The starting design was a nanobody set against a DUF1798 domain-containing protein from Aeribacillus, at a site formed by helices and their adjoining loops.

Target sequence: MDEEQVRKITEQLLQVIQKSAQRFERTKKEGLEYDFFAEIKPSVDKILPILDEWEIVAKKWINKYHPRYLHSQQIDTAKEHIENIVIQSFFQDTSKVRFKNIKESAEYTLRSMIREMEKK

Starting nanobody: QVQLVESGGGLVQPGGSLRLSCAASGFTFSDYRMIWVRQAPGKGPEWIAYIYGSKSNYRDDSTKGRFTISRDNAKNTLYLQMTSLKPEDTALYYCARISGSLGDLLYRGPGTQVTVSS

The predicted pose of the binder on its target:
């Protein structure tokens, strides 16, 4: 298993979260409406294989090194949250509080992954 | 299992009205954005409207003002009220759940055919 690969994908997902947060700001502030098939679905479809690969390699790393503060269930939760962050960023009616909460939860898990890999 | 079943389609004259229903089961209906999509023969899919909670959004085109999306969470049912129907509204109409957890953004039903012809 290549730790550099795991770190690279984890950092890529942090960037995805940041781009989604920027989109959400614009969506709310400018009252934007997106075309479902031309814009929303392609953006989500692009992320899904990255999330699937991350789940596999992150869980393999956890199963090999048994980090004290990171468990496979957190990978499952973060995967779901990241997908929802991307989707929810396209809708004006998404709650700002709910969006912030899932964003911070997903970021915490991603940063914990990087931190645990640095400790080994 | 997630199930969506549309009904209410059929043959109608220009200027007529139809009310489409979408019965949902197998998931917590109130938690999801629900969408109506149509597809005419030889054309790509065209979304019409979606609804989340009490808020609805329409694509800004020729269906605006004639079509109304609504939902009844107690009955797990999504509706599309169509009025002033035109021949160009002829299509397969289907409802879908906007999902973030299944690897496909949309989970859809089999659809109900609407044919507008004199």
């Amino acid at each position: 298993m290549d730790e550099e690969q795991v770190r690279k994908i984890t950092e890529q997902l942090l960037q995805v979260i940041q781009k989604s947060a920027q989109r959400f700001e614009r969506t709310k502030k400018e009252g934007l409406e997106y075309d479902f098939f031309a814009e929303i679905k392609p953006s989500v479809d692009k992320i899904l294989p990255i999330l699937d690969e991350w789940e596999i390699v992150a869980k393999k790393w956890i199963n090999k090194y048994h980090p004290r503060y990171l468990h496979s269930q957190q990978i499952d939760t973060a995967k779901e949250h990241i997908e929802n962050i991307v989707i929810q960023s396209f809708f004006q009616d998404t709650s700002k509080v709910r969006f912030k909460n899932i964003k911070e939860s997903a970021e915490y898990t991603l940063r914990s992954m990087i931190r645990e890999m640095e400790k080994k | 299992q997630v199930q969506l079943v549309e009904s209410g389609g059929g043959l109608v004259q220009p200027g007529g009205s139809l009310r489409l229903s979408c019965a949902a089961s197998g998931f917590t209906f109130s938690d999801y954005r629900m969408i109506w999509v149509r597809q005419a023969p030889g054309k790509g899919p065209e979304w019409i409207a979606y609804i989340y909670g009490s808020k609805s959004n329409y694509r800004d085109d020729s269906t605006k003002g004639r079509f109304t999306i609504s939902r009844d969470n107690a009955k797990n049912t999504l509706y599309l009220q169509m009025t002033s129907l035109k021949p160009e509204d002829t299509a397969l109409y289907y409802c879908a759940r906007i999902s973030g957890s299944l690897g496909d953004l949309l989970y859809r039903g089999p659809g109900t055919q609407v044919t507008v012809s004199s």

All structures and binding effects described here were computed, and none was measured. Residues are numbered sequentially along each chain, without an antibody scheme.

The binder's Ile35, Val37, Pro45, Trp47, Ile98, Leu105 and Leu106 gathered around two target loop residues, Phe36 and Phe37. At a second target loop, the binder's Tyr50 met Phe91 and its Tyr52 met Asp93, while its Arg33 supplied a salt bridge and hydrogen bonds. Each trial made swaps in the best design so far, called the parent.

## Trial 1: I98V/S99R

I98V/S99R in the binder was expected to lower affinity for the target. Ile98 had rested against target Phe36, and Ser99 had only grazed target Ile87. Valine may have left a gap, or arginine may have been too bulky, but the variant could not be placed reliably enough to tell. The parent stayed.

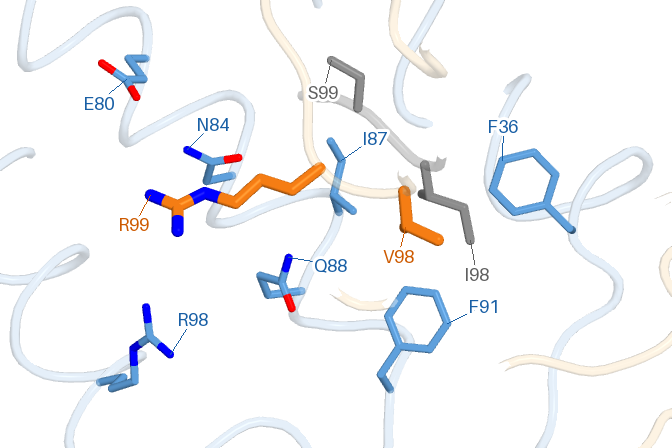
I98V/S99R near target Phe36, Ile87 and Phe91, with old side chains gray, new ones orange and target residues blue. In every panel, a dashed line is a polar contact in that particular model; a bond that most other predictions lack is treated as absent in the text.

## Trial 2: Y58H/S101N

Y58H/S101N was expected to leave the strength of the complex about unchanged. Tyr58 had made no lasting contact, and histidine merely brushed target Glu33. Asn101, like the serine before it, hardly reached target Glu83. Neither polar side chain added a firm interaction, and the parent was retained.

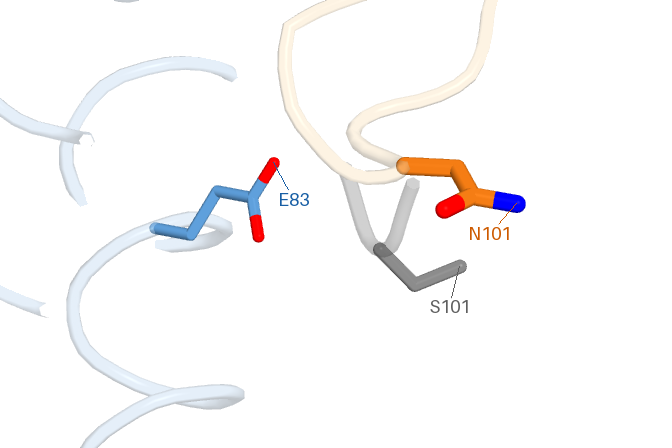
S101N beside target Glu83.

## Trial 3: Y52D/S99T

Predicted binding strength for the Y52D/S99T variant was lower than for the parent, which stayed. Tyr52 had lain against target Asp93, and Ser99 at the edge of target Ile87. No dependable pose emerged. Replacing an aromatic ring with a negative charge beside another aspartate could cause repulsion, although the threonine may also have contributed.

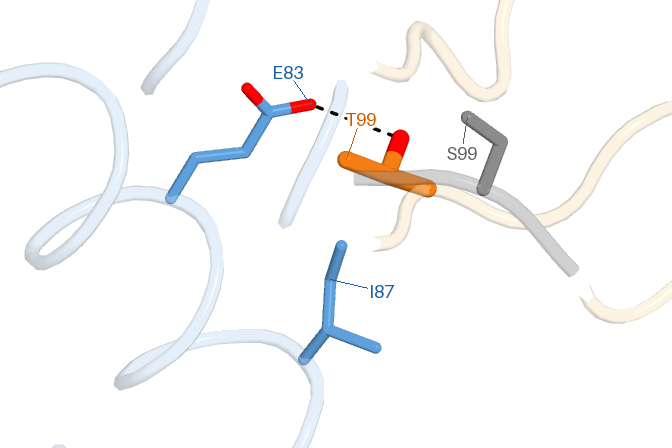
S99T with target Glu83 and Ile87.

## Trial 4: G103R

With G103R in place, the binder was predicted to bind better, and this variant became the parent. Glycine had scarcely touched target Leu48 and Glu83. Arginine lay along target Leu48 and formed a salt bridge with target Asp52, so its hydrocarbon stem and charged tip apparently each found a suitable partner. The binder's Leu102 also gained contact with target Val44 and Ile47, and its Asn57 with target Glu33.

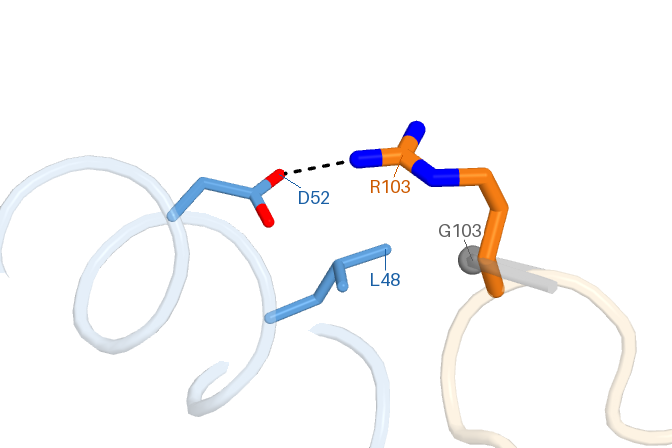
G103R with target Leu48 and Asp52.

## Trial 5: I35F/K55S

Modelled engagement of the target by the I35F/K55S variant intensified, and both swaps were carried forward. Ile35 had touched target Phe36, whereas phenylalanine reached target Phe91, and binder Ile98 gained contact with target Ile87. Position 55 made no steady contact as lysine or serine. Fuller hydrophobic packing was a plausible cause, though neither swap was tested alone.

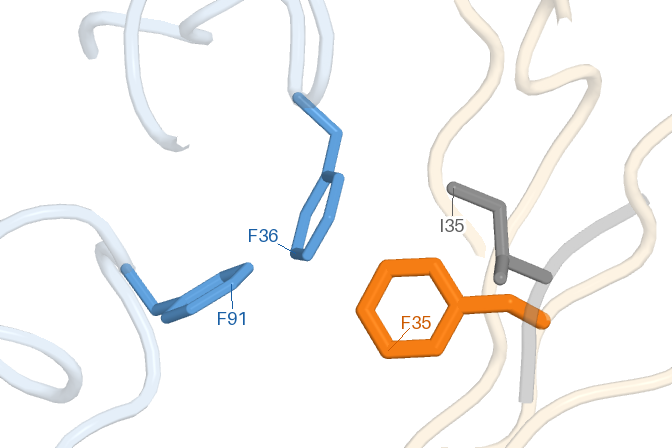
I35F with target Phe36 and Phe91.

## Trial 6: R33K/L105P

R33K/L105P was expected to lower affinity sharply, and was set aside. Arg33 had hydrogen-bonded to target Gln88 and Thr94, leaned on Phe91 and paired with Asp93. Leu105 had covered target Phe36, Lys41, Val44 and Ile87. Lysine keeps the charge but lacks arginine's spread of hydrogen-bond donors, and proline constrains the backbone. Either could have hurt, but there was no trustworthy pose to inspect.

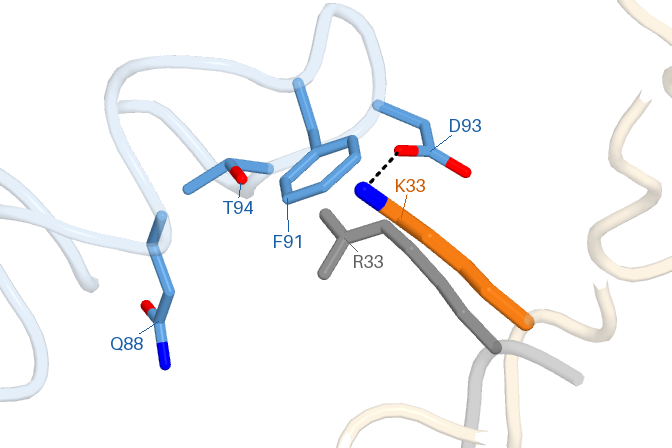
R33K among target Gln88, Phe91, Asp93 and Thr94.

## Trial 7: N57R/S101N

N57R/S101N was expected to leave the complex about as strong as before, so the parent stood. Arg57 kept asparagine's contact with target Glu33 and added a salt bridge to it, while Asn101 again only skimmed target Glu83. A new ion pair need not help, perhaps because both charges must give up some of their surrounding water.

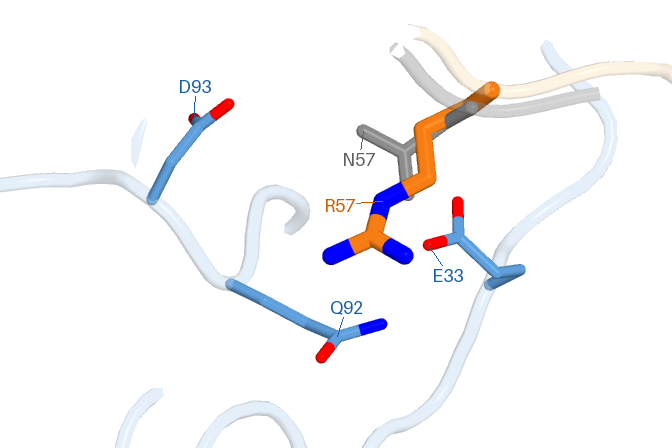
N57R with target Glu33, Gln92 and Asp93.

## Trial 8: Y50Q

Computed binding strength for the Y50Q variant was far lower than for the parent. Tyr50 had hydrogen-bonded to target Glu33 while pressing against target Phe91, and glutamine kept only the hydrogen bond. Binder Arg33 also lost its bond to target Thr94, and a new one from binder Asn57 to target Glu33 did not compensate. The aromatic ring therefore seemed important, and tyrosine stayed.

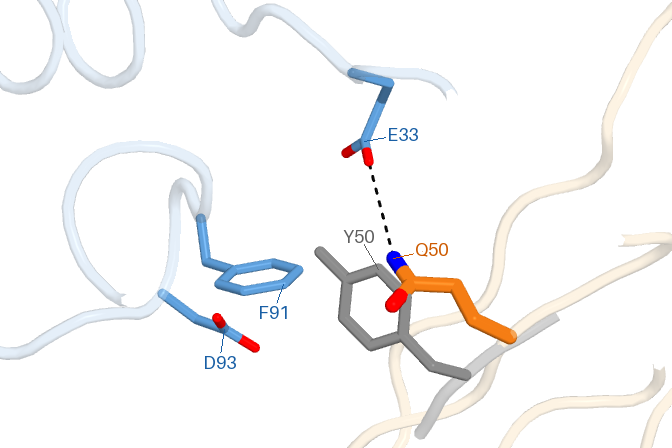
Y50Q with target Glu33, Phe91 and Asp93.

## Trial 9: S101L/L102F

With S101L/L102F in place, the binder was predicted to bind much worse, and neither swap was kept. Leu102 had nestled among target Val44, Ile47, Leu48, Glu83 and Ile87, with a backbone hydrogen bond to Glu83. Phenylalanine held none of these contacts, suggesting that its rigid ring did not fit between the helices. Leu101 only brushed target Glu80 and Glu83, and contacts with target Glu33 and Asp35 were lost elsewhere.

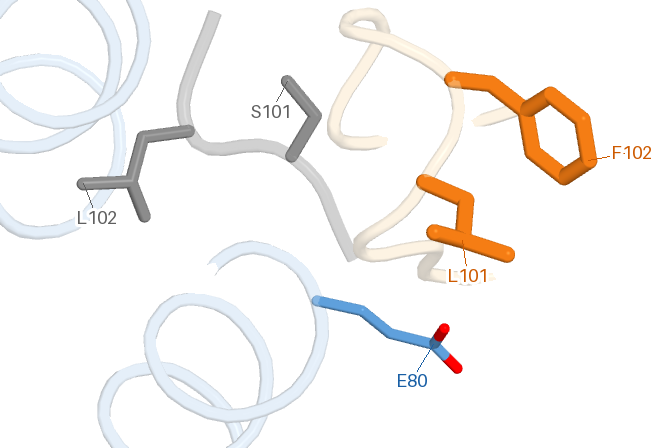
S101L/L102F near target Glu80, with the old binder laid onto the new pose.

## Trial 10: I98L/R103H

Modelled engagement by the I98L/R103H variant waned greatly, leaving the parent in place. Ile98 had contacted target Phe36, Ile87 and Phe91, while Arg103 had spanned target Leu48 and Asp52. The variant's placement was too uncertain to show new contacts. Histidine, shorter and mostly uncharged, would probably lose the salt bridge, and leucine's different branching may have disturbed the packing.

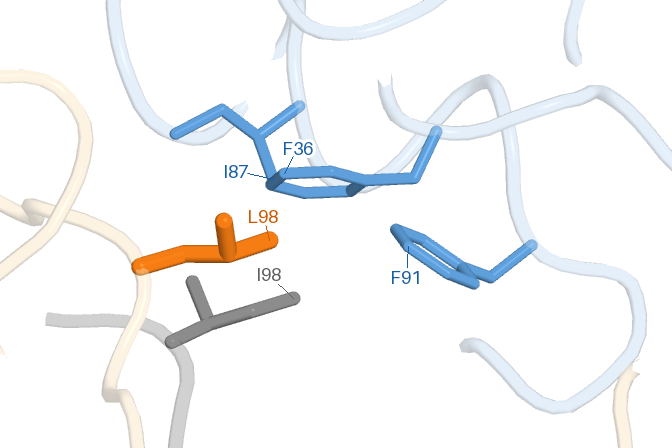
I98L with target Phe36, Ile87 and Phe91.

## Trial 11: F35L/S101R

F35L/S101R was expected to raise affinity, and gave the next parent. Where serine had hardly reached target Glu83, Arg101 formed a salt bridge with it. Leu35 gave up phenylalanine's contact with target Phe91 without a steady replacement, and binder Ile98 lost its packing against target Ile87. The charge pair plausibly outweighed these losses, although its effect was not isolated.

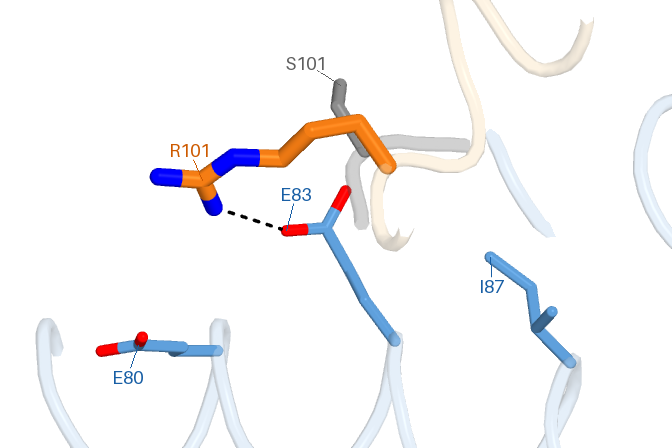
S101R with target Glu80, Glu83 and Ile87.

## Trial 12: R33W/R59S

R33W/R59S was expected to weaken the complex severely, and was dropped. Tryptophan preserved Arg33's contact with target Phe91 but none of its polar links to target Gln88, Asp93 and Thr94. Ser59 lost only a faint touch on target Asp35, so the broken polar network was the likelier cause.

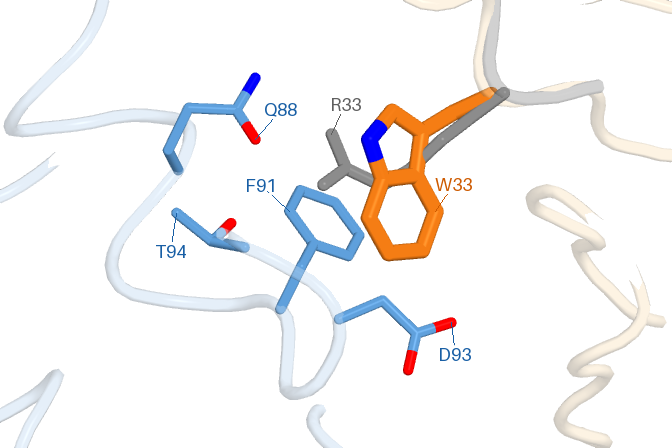
R33W among target Gln88, Phe91, Asp93 and Thr94.

## Trial 13: G100H/L105F

Predicted binding strength for the G100H/L105F variant was higher than for the parent, which it replaced. Phe105 kept leucine's contacts with target Val44 and Ile87, and traded target Phe36 and Lys41 for Ile40. His100, like glycine, touched the target only lightly. Binder Leu35 and Tyr50 now met target Phe36 as binder Leu106 left it, and Tyr50 also settled against target Glu33. The hydrophobic patch may have repacked more snugly, with either swap contributing.

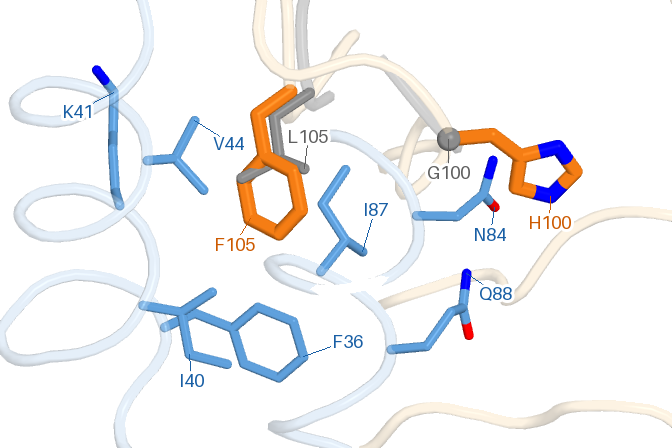
G100H/L105F with target Phe36, Ile40, Val44, Asn84 and Ile87.

## Trial 14: R33S/R103Q

With R33S/R103Q in place, the binder was predicted to bind far worse, and the parent stayed. Ser33 retained none of arginine's contacts, while Gln103 left target Leu48 and Asp52 and merely grazed Asp45. The pose shifted, bringing binder Trp47 and Asn57 onto target Phe91 and parting binder Tyr50 from target Glu33. The two salt bridges had probably helped to hold the nanobody in register.

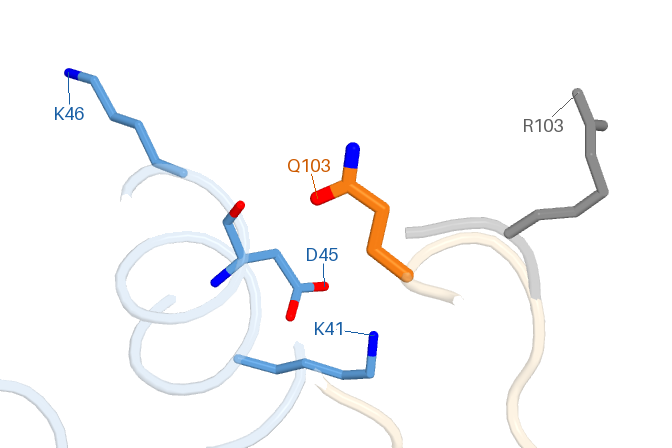
R103Q near target Lys41, Asp45 and Lys46, with the old binder laid onto the new pose.

## Trial 15: S99T/H100G

Computed engagement by the S99T/H100G variant waned, and the swaps were not kept. Both positions retained their light touches around target Ile87, so their own contacts did not explain the result. Elsewhere, binder Phe105 gained target Phe36, but binder Tyr50 and Arg101 lost packing against target Glu33 and Glu83, respectively. An indirect effect on CDR3 shape or flexibility was possible.

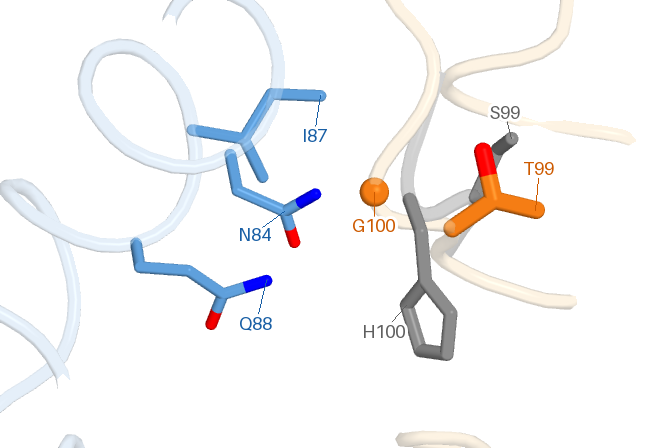
S99T/H100G with target Asn84, Ile87 and Gln88.

## Trial 16: L102M/R103D

L102M/R103D was expected to lower affinity, and the parent was retained. Methionine kept leucine's packing and reached target Leu51, but lost the backbone hydrogen bond to target Glu83, against which binder Arg101 also stopped packing. Asp103 only brushed target Leu48 and lost the salt bridge to target Asp52, which it would tend to repel. The charge reversal may have outweighed any added packing.

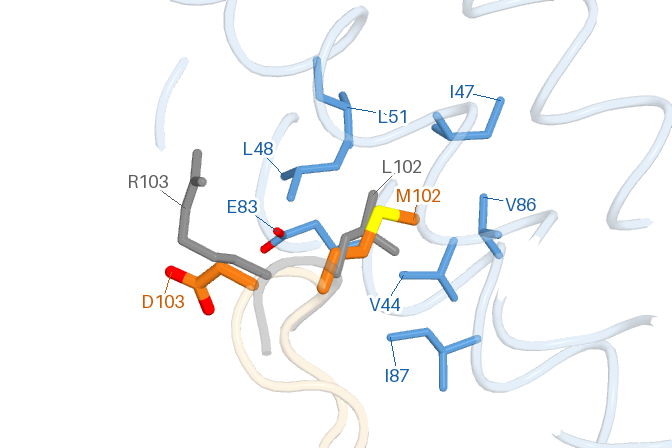
L102M/R103D with target Val44, Ile47, Leu48, Leu51 and Glu83.

## The final design

The best design came from trial 13 and was predicted to bind far better than the start. It carried I35L/K55S/G100H/S101R/G103R/L105F.

Final nanobody: QVQLVESGGGLVQPGGSLRLSCAASGFTFSDYRMLWVRQAPGKGPEWIAYIYGSSSNYRDDSTKGRFTISRDNAKNTLYLQMTSLKPEDTALYYCARISHRLRDFLYRGPGTQVTVSS

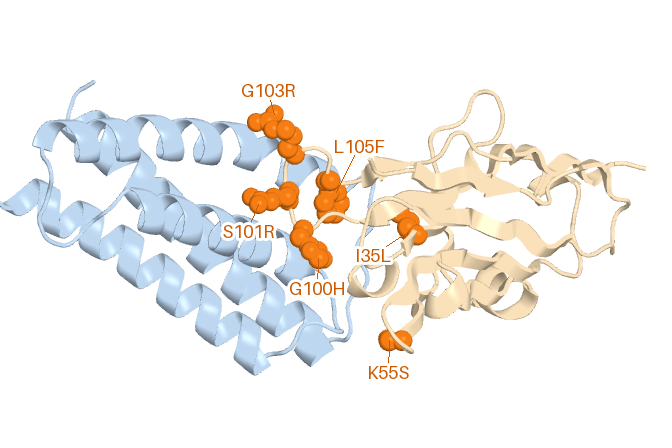
The whole final complex, with the target pale blue, the binder pale orange and side chains that differ from the start as orange spheres.

The predictions favored a hydrophobic center flanked by arginines. On the target's helices, that meant leucine at binder position 102 and phenylalanine at 105, the latter introduced together with His100. Around target Phe36, Phe37 and Phe91, it meant an aromatic Tyr50 in the binder, supported by its Leu35, Ile98, Leu106 and nonpolar framework residues. Binder Arg33, Arg101 and Arg103 paired with target Asp93, Glu83 and Asp52, respectively, whereas an extra salt bridge from position 57 brought no clear gain.

The predictions disfavored glutamine in place of binder Tyr50. Mostly on the evidence of paired swaps, they also argued against replacing binder Arg33, Ile98, Ser99 or Arg103, and against aspartate at 52, phenylalanine at 102 or proline at 105.